Researcher: What is the target, and where does the binder sit on it?

Modeller: It is a bacterial protein containing an antitoxin Xre/MbcA/ParS-like toxin-binding domain. The site spans helices and loops, mixing hydrophobic side chains with polar and charged ones. Every structure and change in binding here is a computer prediction, and none is measured.

Researcher: The target sequence is: MTAINTASDPITQVHRQAVAAPLTEVAGLLQEVLSRRLTAFIAGVKDGKTVSRWANGEVTEIREHETEQRLRTAYEIAQLLLLHDSPQTVKAWFIGLNPQLDDRSPAEVIREGQLREALAAARAFVVGG

The starting design, a 65-residue minibinder with three helices, is: MKEKVEKFAKKIIRTSKNPKEGKRVIKALRERFEEYERKIAEGDKEAAFLAELLLGAIEDDENNN

Structure prediction before any mutation:
């Protein structure tokens, strides 16, 4: 019954949520914040109908490990940024040039599978830099 | 392309919980689309595709006040 906080509690909490959240919650948040089109792009799937099927529970598992990791990483980042920023700011962060990512957008970096780099950039953004 | 980007930038300013971060993402967003404009002028078909995808994503937000 005791919850003991650590120095990285918000980051750890967001990470645990990204691992544990049902696919409907993951896809639902992402399509709401980023749009269906951008979510599909990040995940590396052909169109937004796939994202809709995840969000509405028609598909409960993602067979391709890389697709699931891209999606859950994007979810983790979105959740982290939403603690501090509006959904509009979060969307813009995903698509804009990022100097920490060699002027690639975080959406492109996640799609390319450089998940640790995207997470590091998101954490740096939250602390101001 | 610029009109849609600037419309979205204004929405970021109005909704921003963190003005410093809002200004940073707006700058990054403008630079992304300026890069795409240059590439499209050079005939880059992939840049044209990506620009349309990203414009669609920010336009979906226009239905939120």
């Amino acid at each position: 019954m005791t919850a003991i906080n650590t120095a990285s509690d918000p980051i750890t909490q967001v990470h645990r949520q990204a691992v544990a959240a049902p696919l409907t919650e993951v896809a639902g948040l992402l399509q709401e914040v980023l749009s269906r089109r951008l979510t599909a792009f990040i995940a590396g799937v052909k169109d937004g109908k796939t994202v809709s099927r995840w969000a509405n529970g028609e598909v409960t598992e993602i067979r391709e490990h890389e697709t699931e990791q891209r999606l859950r990483t994007a979810y983790e980042i979105a959740q982290l940024l939403l603690l501090h920023d509006s959904p509009q700011t979060v969307k813009a962060w995903f698509i804009g040039l990022n100097p920490q990512l060699d002027d690639r957008s975080p959406a492109e970096v996640i799609r390319e599978g450089q998940l640790r780099e995207a997470l590091a950039a998101a954490r740096a953004f939250v602390v101001g830099g | 392309m610029k009109e849609k980007v600037e419309k979205f930038a204004k929405k970021i300013i109005r909704t921003s919980k963190n003005p410093k971060e809002g200004k940073r993402v707006i700058k990054a967003l403008r630079e992304r689309f300026e890069e795409y404009e240059r590439k499209i002028a050079e005939g880059d078909k992939e840049a044209a595709f990506l620009a349309e995808l990203l414009l669609g994503a920010i336009e979906d937000d226009e239905n939120n006040n």

Each mutant is compared with the baseline, the best design so far. What does I12→H, in the binder's first helix, do?

Modeller: Computed binding goes down sharply. Isoleucine rests against the target's Q88, whereas the histidine mutant cannot be placed reliably on the target, so there are no new contacts to interpret. A polar ring may be a poor substitute for a branched hydrocarbon here. I12 stays.

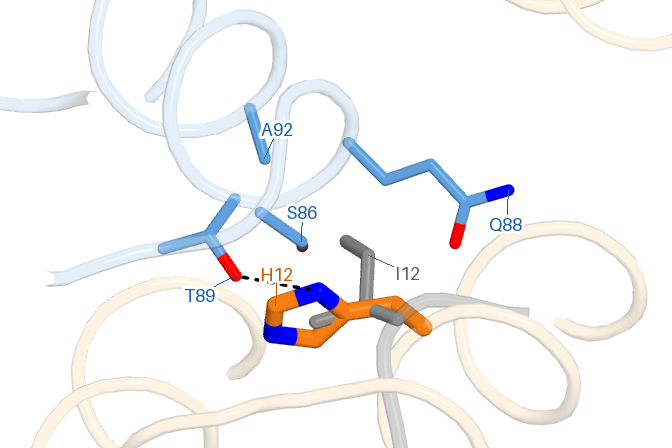
I12→H, with the old side chain in gray, the new one in orange and target residues S86, Q88, T89 and A92 in blue. Throughout, dashed lines are the polar contacts of just the one model drawn; a bond that most other predictions lack is treated as absent in the text.

Researcher: What about E35→W in the second helix?

Modeller: Predicted binding is essentially unchanged. The glutamate only grazes the target's L97, and tryptophan finds no consistent partner. Contacts appear elsewhere, including binder F33 against target I95, but bring no net benefit, so E35 is retained.

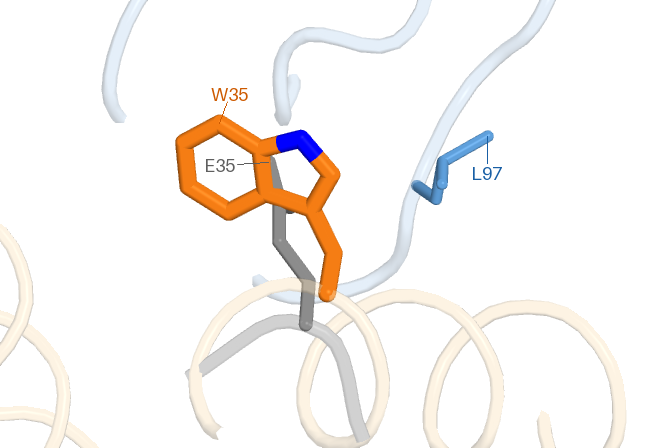
E35→W beside target L97.

Researcher: And K11→Q in the first helix?

Modeller: The calculation has no real preference, so K11 remains. Lysine lies against the target's Q88, which glutamine hardly reaches. Binder T15 and K17 gain hydrogen bonds to target S86 and D85, respectively, perhaps offsetting the lost packing.

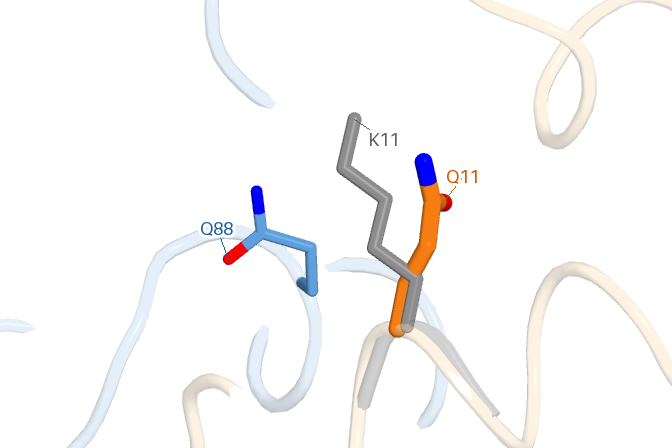
K11→Q beside target Q88.

Researcher: How does E21→W, in the second helix, fare?

Modeller: It is expected to bind about as well as the baseline. Glutamate touches the target's F125, while tryptophan spreads across H84, D85 and V126 too, and binder residues 15 to 17 gain hydrogen bonds. Covering more surface does not automatically improve a design, and the mutation is left out.

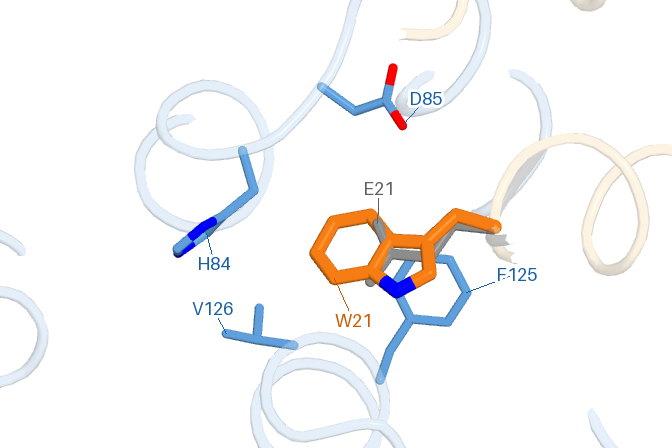
E21→W with target H84, D85, F125 and V126.

Researcher: What happens with I12→Q?

Modeller: This mutant is expected to be a much weaker binder. Glutamine still meets the target's Q88, but binder T15 loses its packing there, and binder R24 comes away from target F125. I infer that isoleucine helps seat the surrounding interface in a way a polar replacement cannot. The baseline stands.

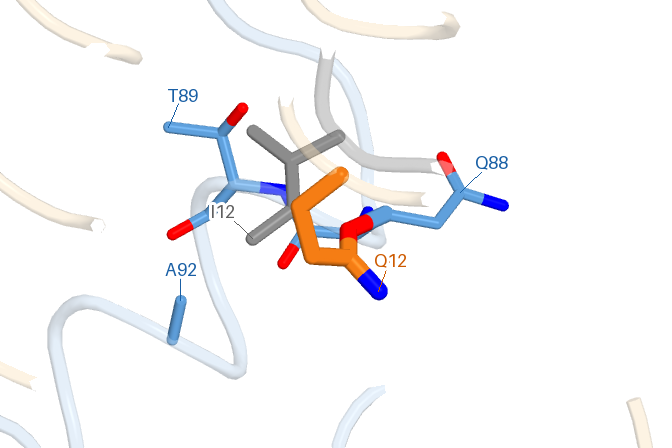
I12→Q with target Q88, T89 and A92.

Researcher: And E35→N?

Modeller: It is predicted to impair binding and is set aside. Asparagine, like glutamate, only brushes the target's L97, so the contacts offer no explanation. Charge loss alone seems unlikely, since tryptophan is tolerated. Asparagine's low tendency to form helices is one possibility.

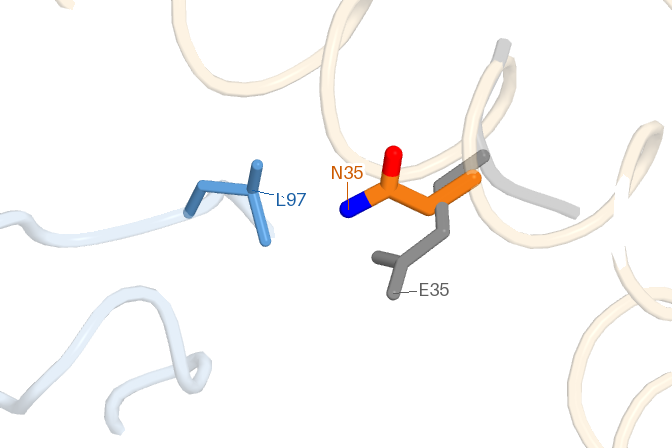
E35→N beside target L97.

Researcher: What does A57→L do in the third helix?

Modeller: The calculation strongly disfavors it. The backbone hydrogen bond to the target's K91 survives, and leucine adds packing against target R37 and L38. Those contacts do not account for the drop, though the larger side chain may crowd a spot where the helix lies close to the target. Alanine stays.

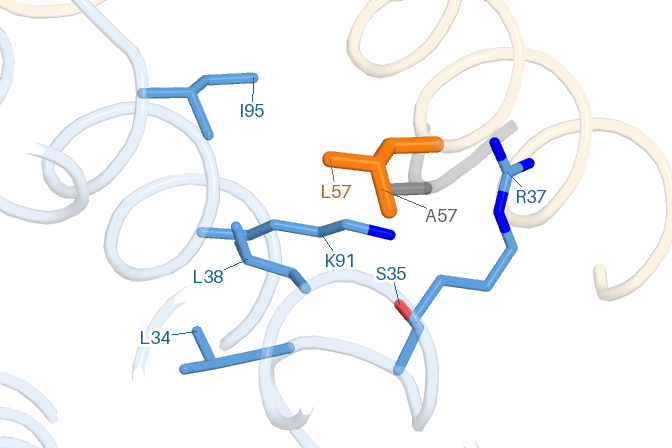
A57→L with target R37, L38, K91 and their neighbors.

Researcher: Further along that helix, what about D61→Y?

Modeller: That is expected to hurt badly. Aspartate forms a salt bridge with the target's K91, and with tyrosine there is no dependable model of the complex. Replacing a small negative partner for the lysine with a bulky neutral ring is a plausible cause. D61 is kept.

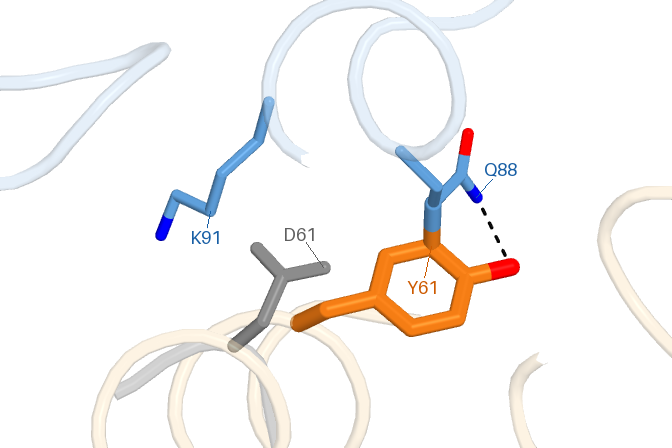
D61→Y with target Q88 and K91.

Researcher: What comes of R32→K in the second helix?

Modeller: Computed binding goes up, and this mutant becomes the baseline. Like arginine, lysine lies against the target's G96 and L97 and forms a salt bridge with its E108. Arginine's hydrogen bonds to the backbone of target I95 and D103 are absent in this model, so the gain is not obvious from the contacts. The slimmer lysine may deliver the same charge with an easier fit.

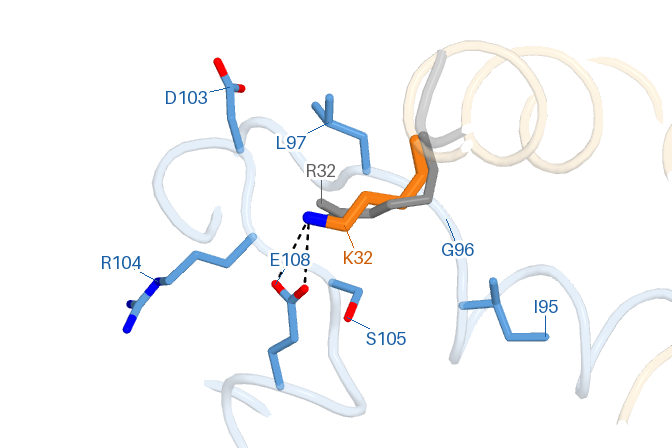
R32→K with target I95, G96, L97, D103 and E108.

Researcher: And E52→D in the third helix?

Modeller: Computed binding holds level. Glutamate makes only glancing contact with the target's R37, whereas aspartate forms a salt bridge, and binder L53 settles against target R37 and L38. Pairing charges costs some of their interaction with water, which may cancel the benefit. E52 remains.

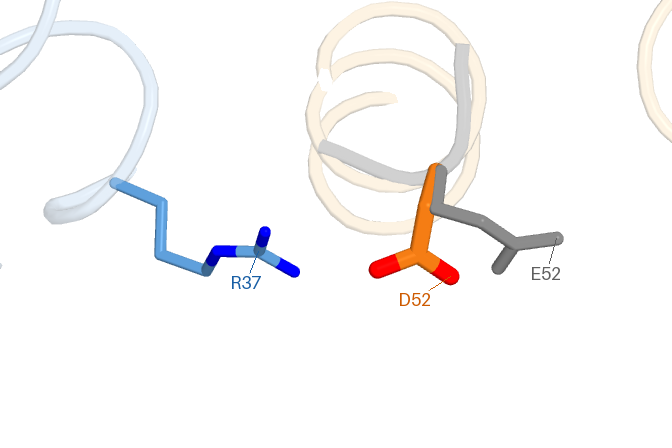
E52→D beside target R37.

Researcher: How about V25→N in the second helix?

Modeller: It is expected to be a weaker binder, so valine stays. Valine nestles among the target's T89, A92, W93 and F125. Asparagine keeps only T89 and W93, and the salt bridge from binder D61 to target K91 also disappears. This largely hydrophobic patch probably offers little to a polar amide.

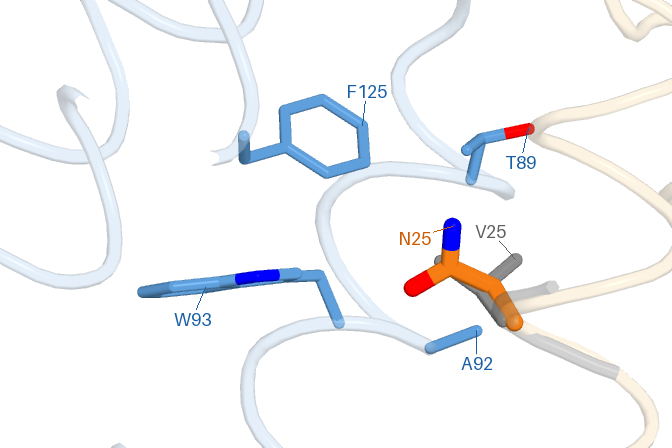
V25→N with target T89, A92, W93 and F125.

Researcher: What does T15→Q do in the first helix?

Modeller: It makes little difference to predicted binding and is not adopted. Glutamine preserves threonine's packing against the target's Q88 but drops the hydrogen bond, while binder L53 gains contact with target L38. That hydrogen bond appears dispensable here.

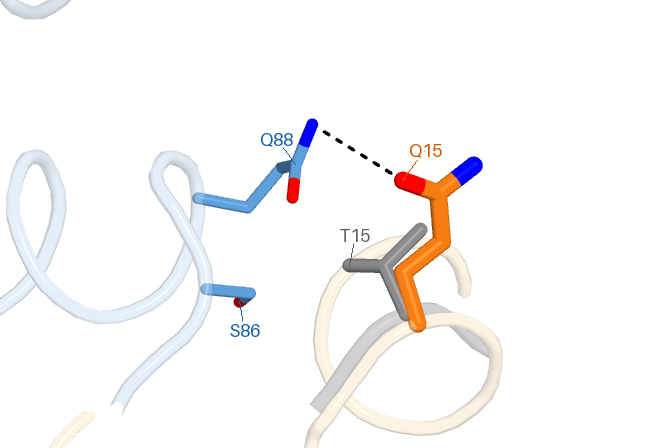
T15→Q with target S86 and Q88.

Researcher: And I12→G?

Modeller: It is predicted to impair binding severely. Glycine makes a backbone hydrogen bond to the target's T89 but has no side chain to lay against Q88. Binder T15 loses its hold on target Q88, and binder D61 its salt bridge to target K91. Together with histidine and glutamine, this suggests that hydrophobic bulk here supports the wider interface. I12 is retained.

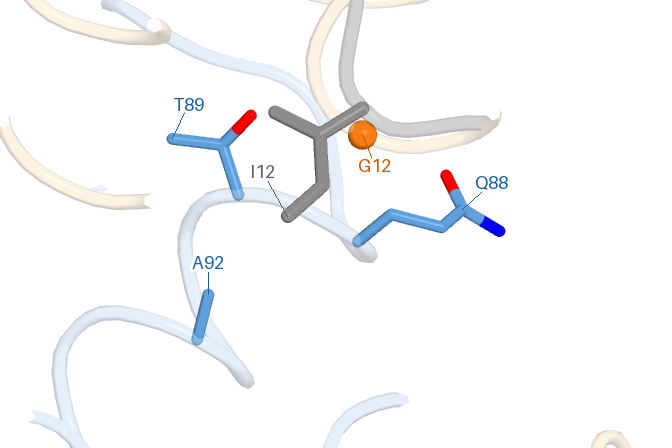
I12→G with target Q88, T89 and A92.

Researcher: What about E21→M?

Modeller: The calculation favors it, and it joins K32 in the baseline. Glutamate touches the target's F125 but sits near its D85, another negative charge. Methionine removes that repulsion and packs against target H84, F125 and V126. Binder K20 also gains a hydrogen bond to the backbone of target G128, and binder L53 meets target L38. Tryptophan removes the charge too, with no gain on the earlier baseline, so methionine's flexible shape may be what matters.

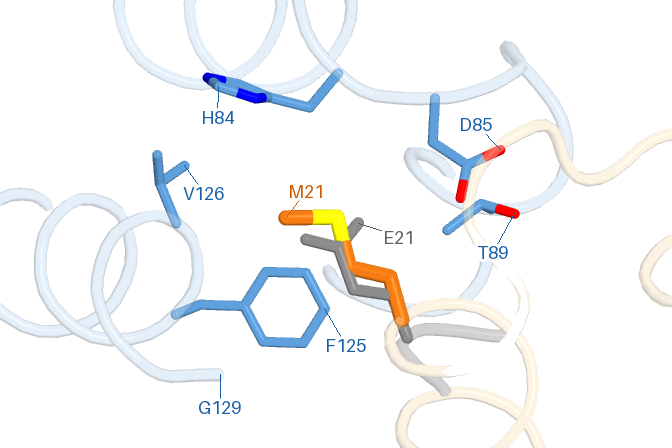
E21→M with target H84, D85, F125 and V126.

Researcher: How does S16→Y, in the loop after the first helix, fare?

Modeller: Computed binding goes down steeply, so serine stays. Serine hydrogen-bonds to the target's D85, while the tyrosine mutant has no trustworthy placement. Both carry a hydroxyl, but tyrosine holds it far out on a ring that this loop may have no room for.

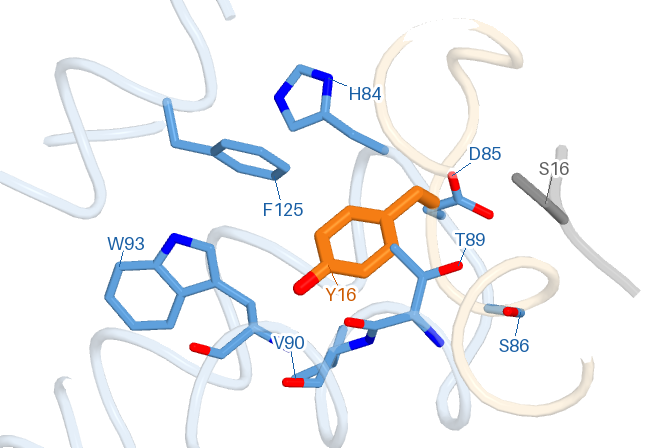
S16→Y, overlaid on the baseline's pose, with target H84, D85, S86 and nearby residues.

Researcher: And G56→R in the third helix?

Modeller: It is expected neither to help nor to hurt. Glycine scarcely meets the target's R37. Arginine packs against it but brings positive charges together, and the contacts from binder K20 to target G128 and binder L53 to target L38 are lost. These effects may balance, and G56 remains.

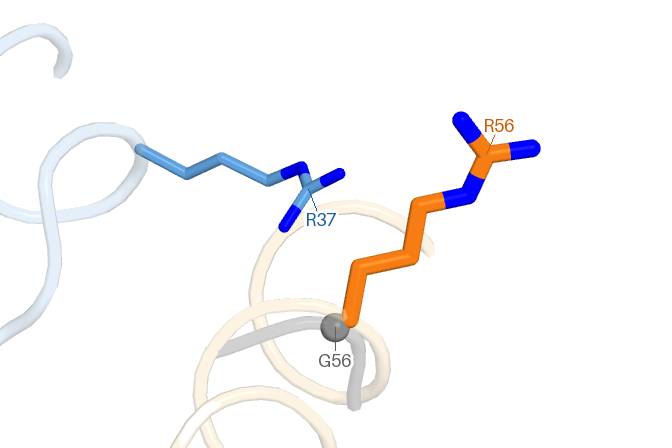
G56→R beside target R37.

Researcher: What happens with A28→S in the second helix?

Modeller: Predicted binding stays about where it is. Both residues sit against the target's G96 and form a backbone-to-backbone hydrogen bond with its L97, an interaction that needs no particular side chain. Serine adds packing against L97 without clear benefit, so alanine is kept.

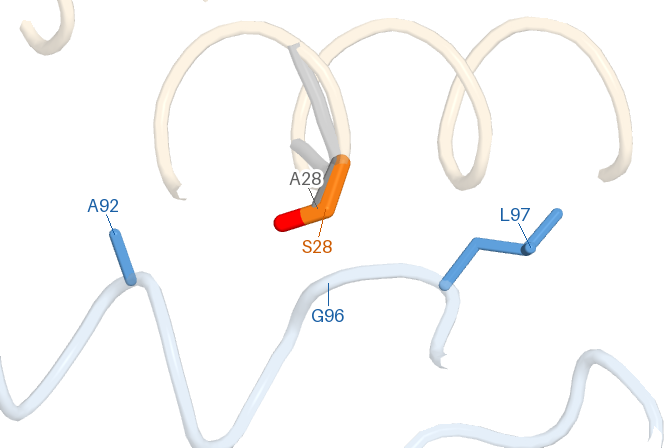
A28→S with target A92, G96 and L97.

Researcher: What about L54→S in the third helix?

Modeller: It is predicted to improve binding and is carried forward. Serine touches the target's I95, as leucine does. Elsewhere, binder F49 gains packing against target F41, and binder L50 against target E108, although binder Y36 loses its hydrogen bond to E108 and binder E35 approaches the like-charged target D103. The smaller residue may let the helix settle differently, but these mixed changes leave the cause uncertain.

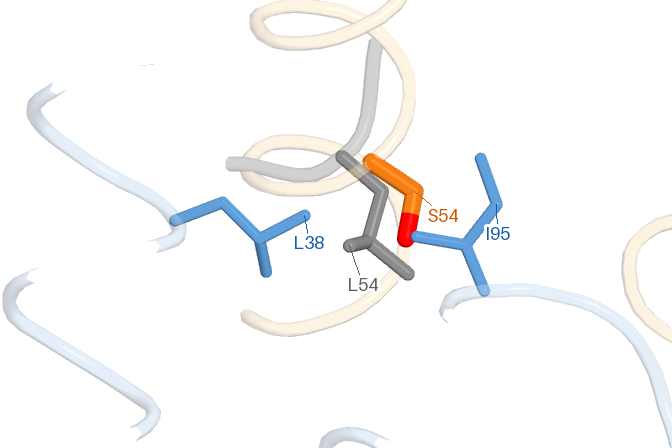
L54→S with target L38 and I95.

Researcher: Which design comes out best overall?

Modeller: The one combining R32→K, E21→M and L54→S, which is expected to be a much stronger binder than the start and has a confidently modelled interface. Its sequence is: MKEKVEKFAKKIIRTSKNPKMGKRVIKALREKFEEYERKIAEGDKEAAFLAELSLGAIEDDENNN

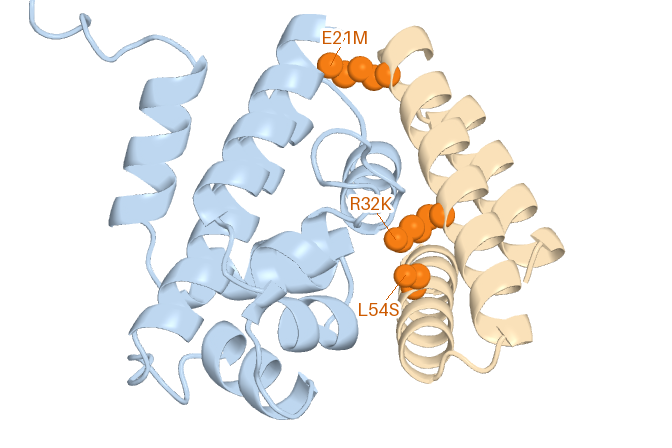
The final complex, with the target in pale blue, the binder in pale orange and the changed side chains M21, K32 and S54 as orange spheres.

Researcher: So what does this target want from a binder?

Modeller: The predictions favor nonpolar side chains of the right shape: binder I12 against target Q88, binder V25 in the patch around target A92, W93 and F125, and a flexible M21 beside target H84, F125 and V126. They also favor complementary charges, with binder K32 facing target E108 and binder D61 facing target K91.

Small residues are preferred elsewhere: binder S16 hydrogen-bonding to target D85, binder S54 by target I95, and binder A57 by target L38 and K91. Binder positions 11, 15, 28, 52 and 56 tolerate the replacements examined, without predicted gain.

The calculation argues against polar residues or glycine at binder position 12, asparagine at 25 or 35, bulky side chains at 16 or 57, and trading the acid at 61 for an aromatic ring. Extra contacts alone are a poor guide, since they can accompany unchanged or much lower computed binding.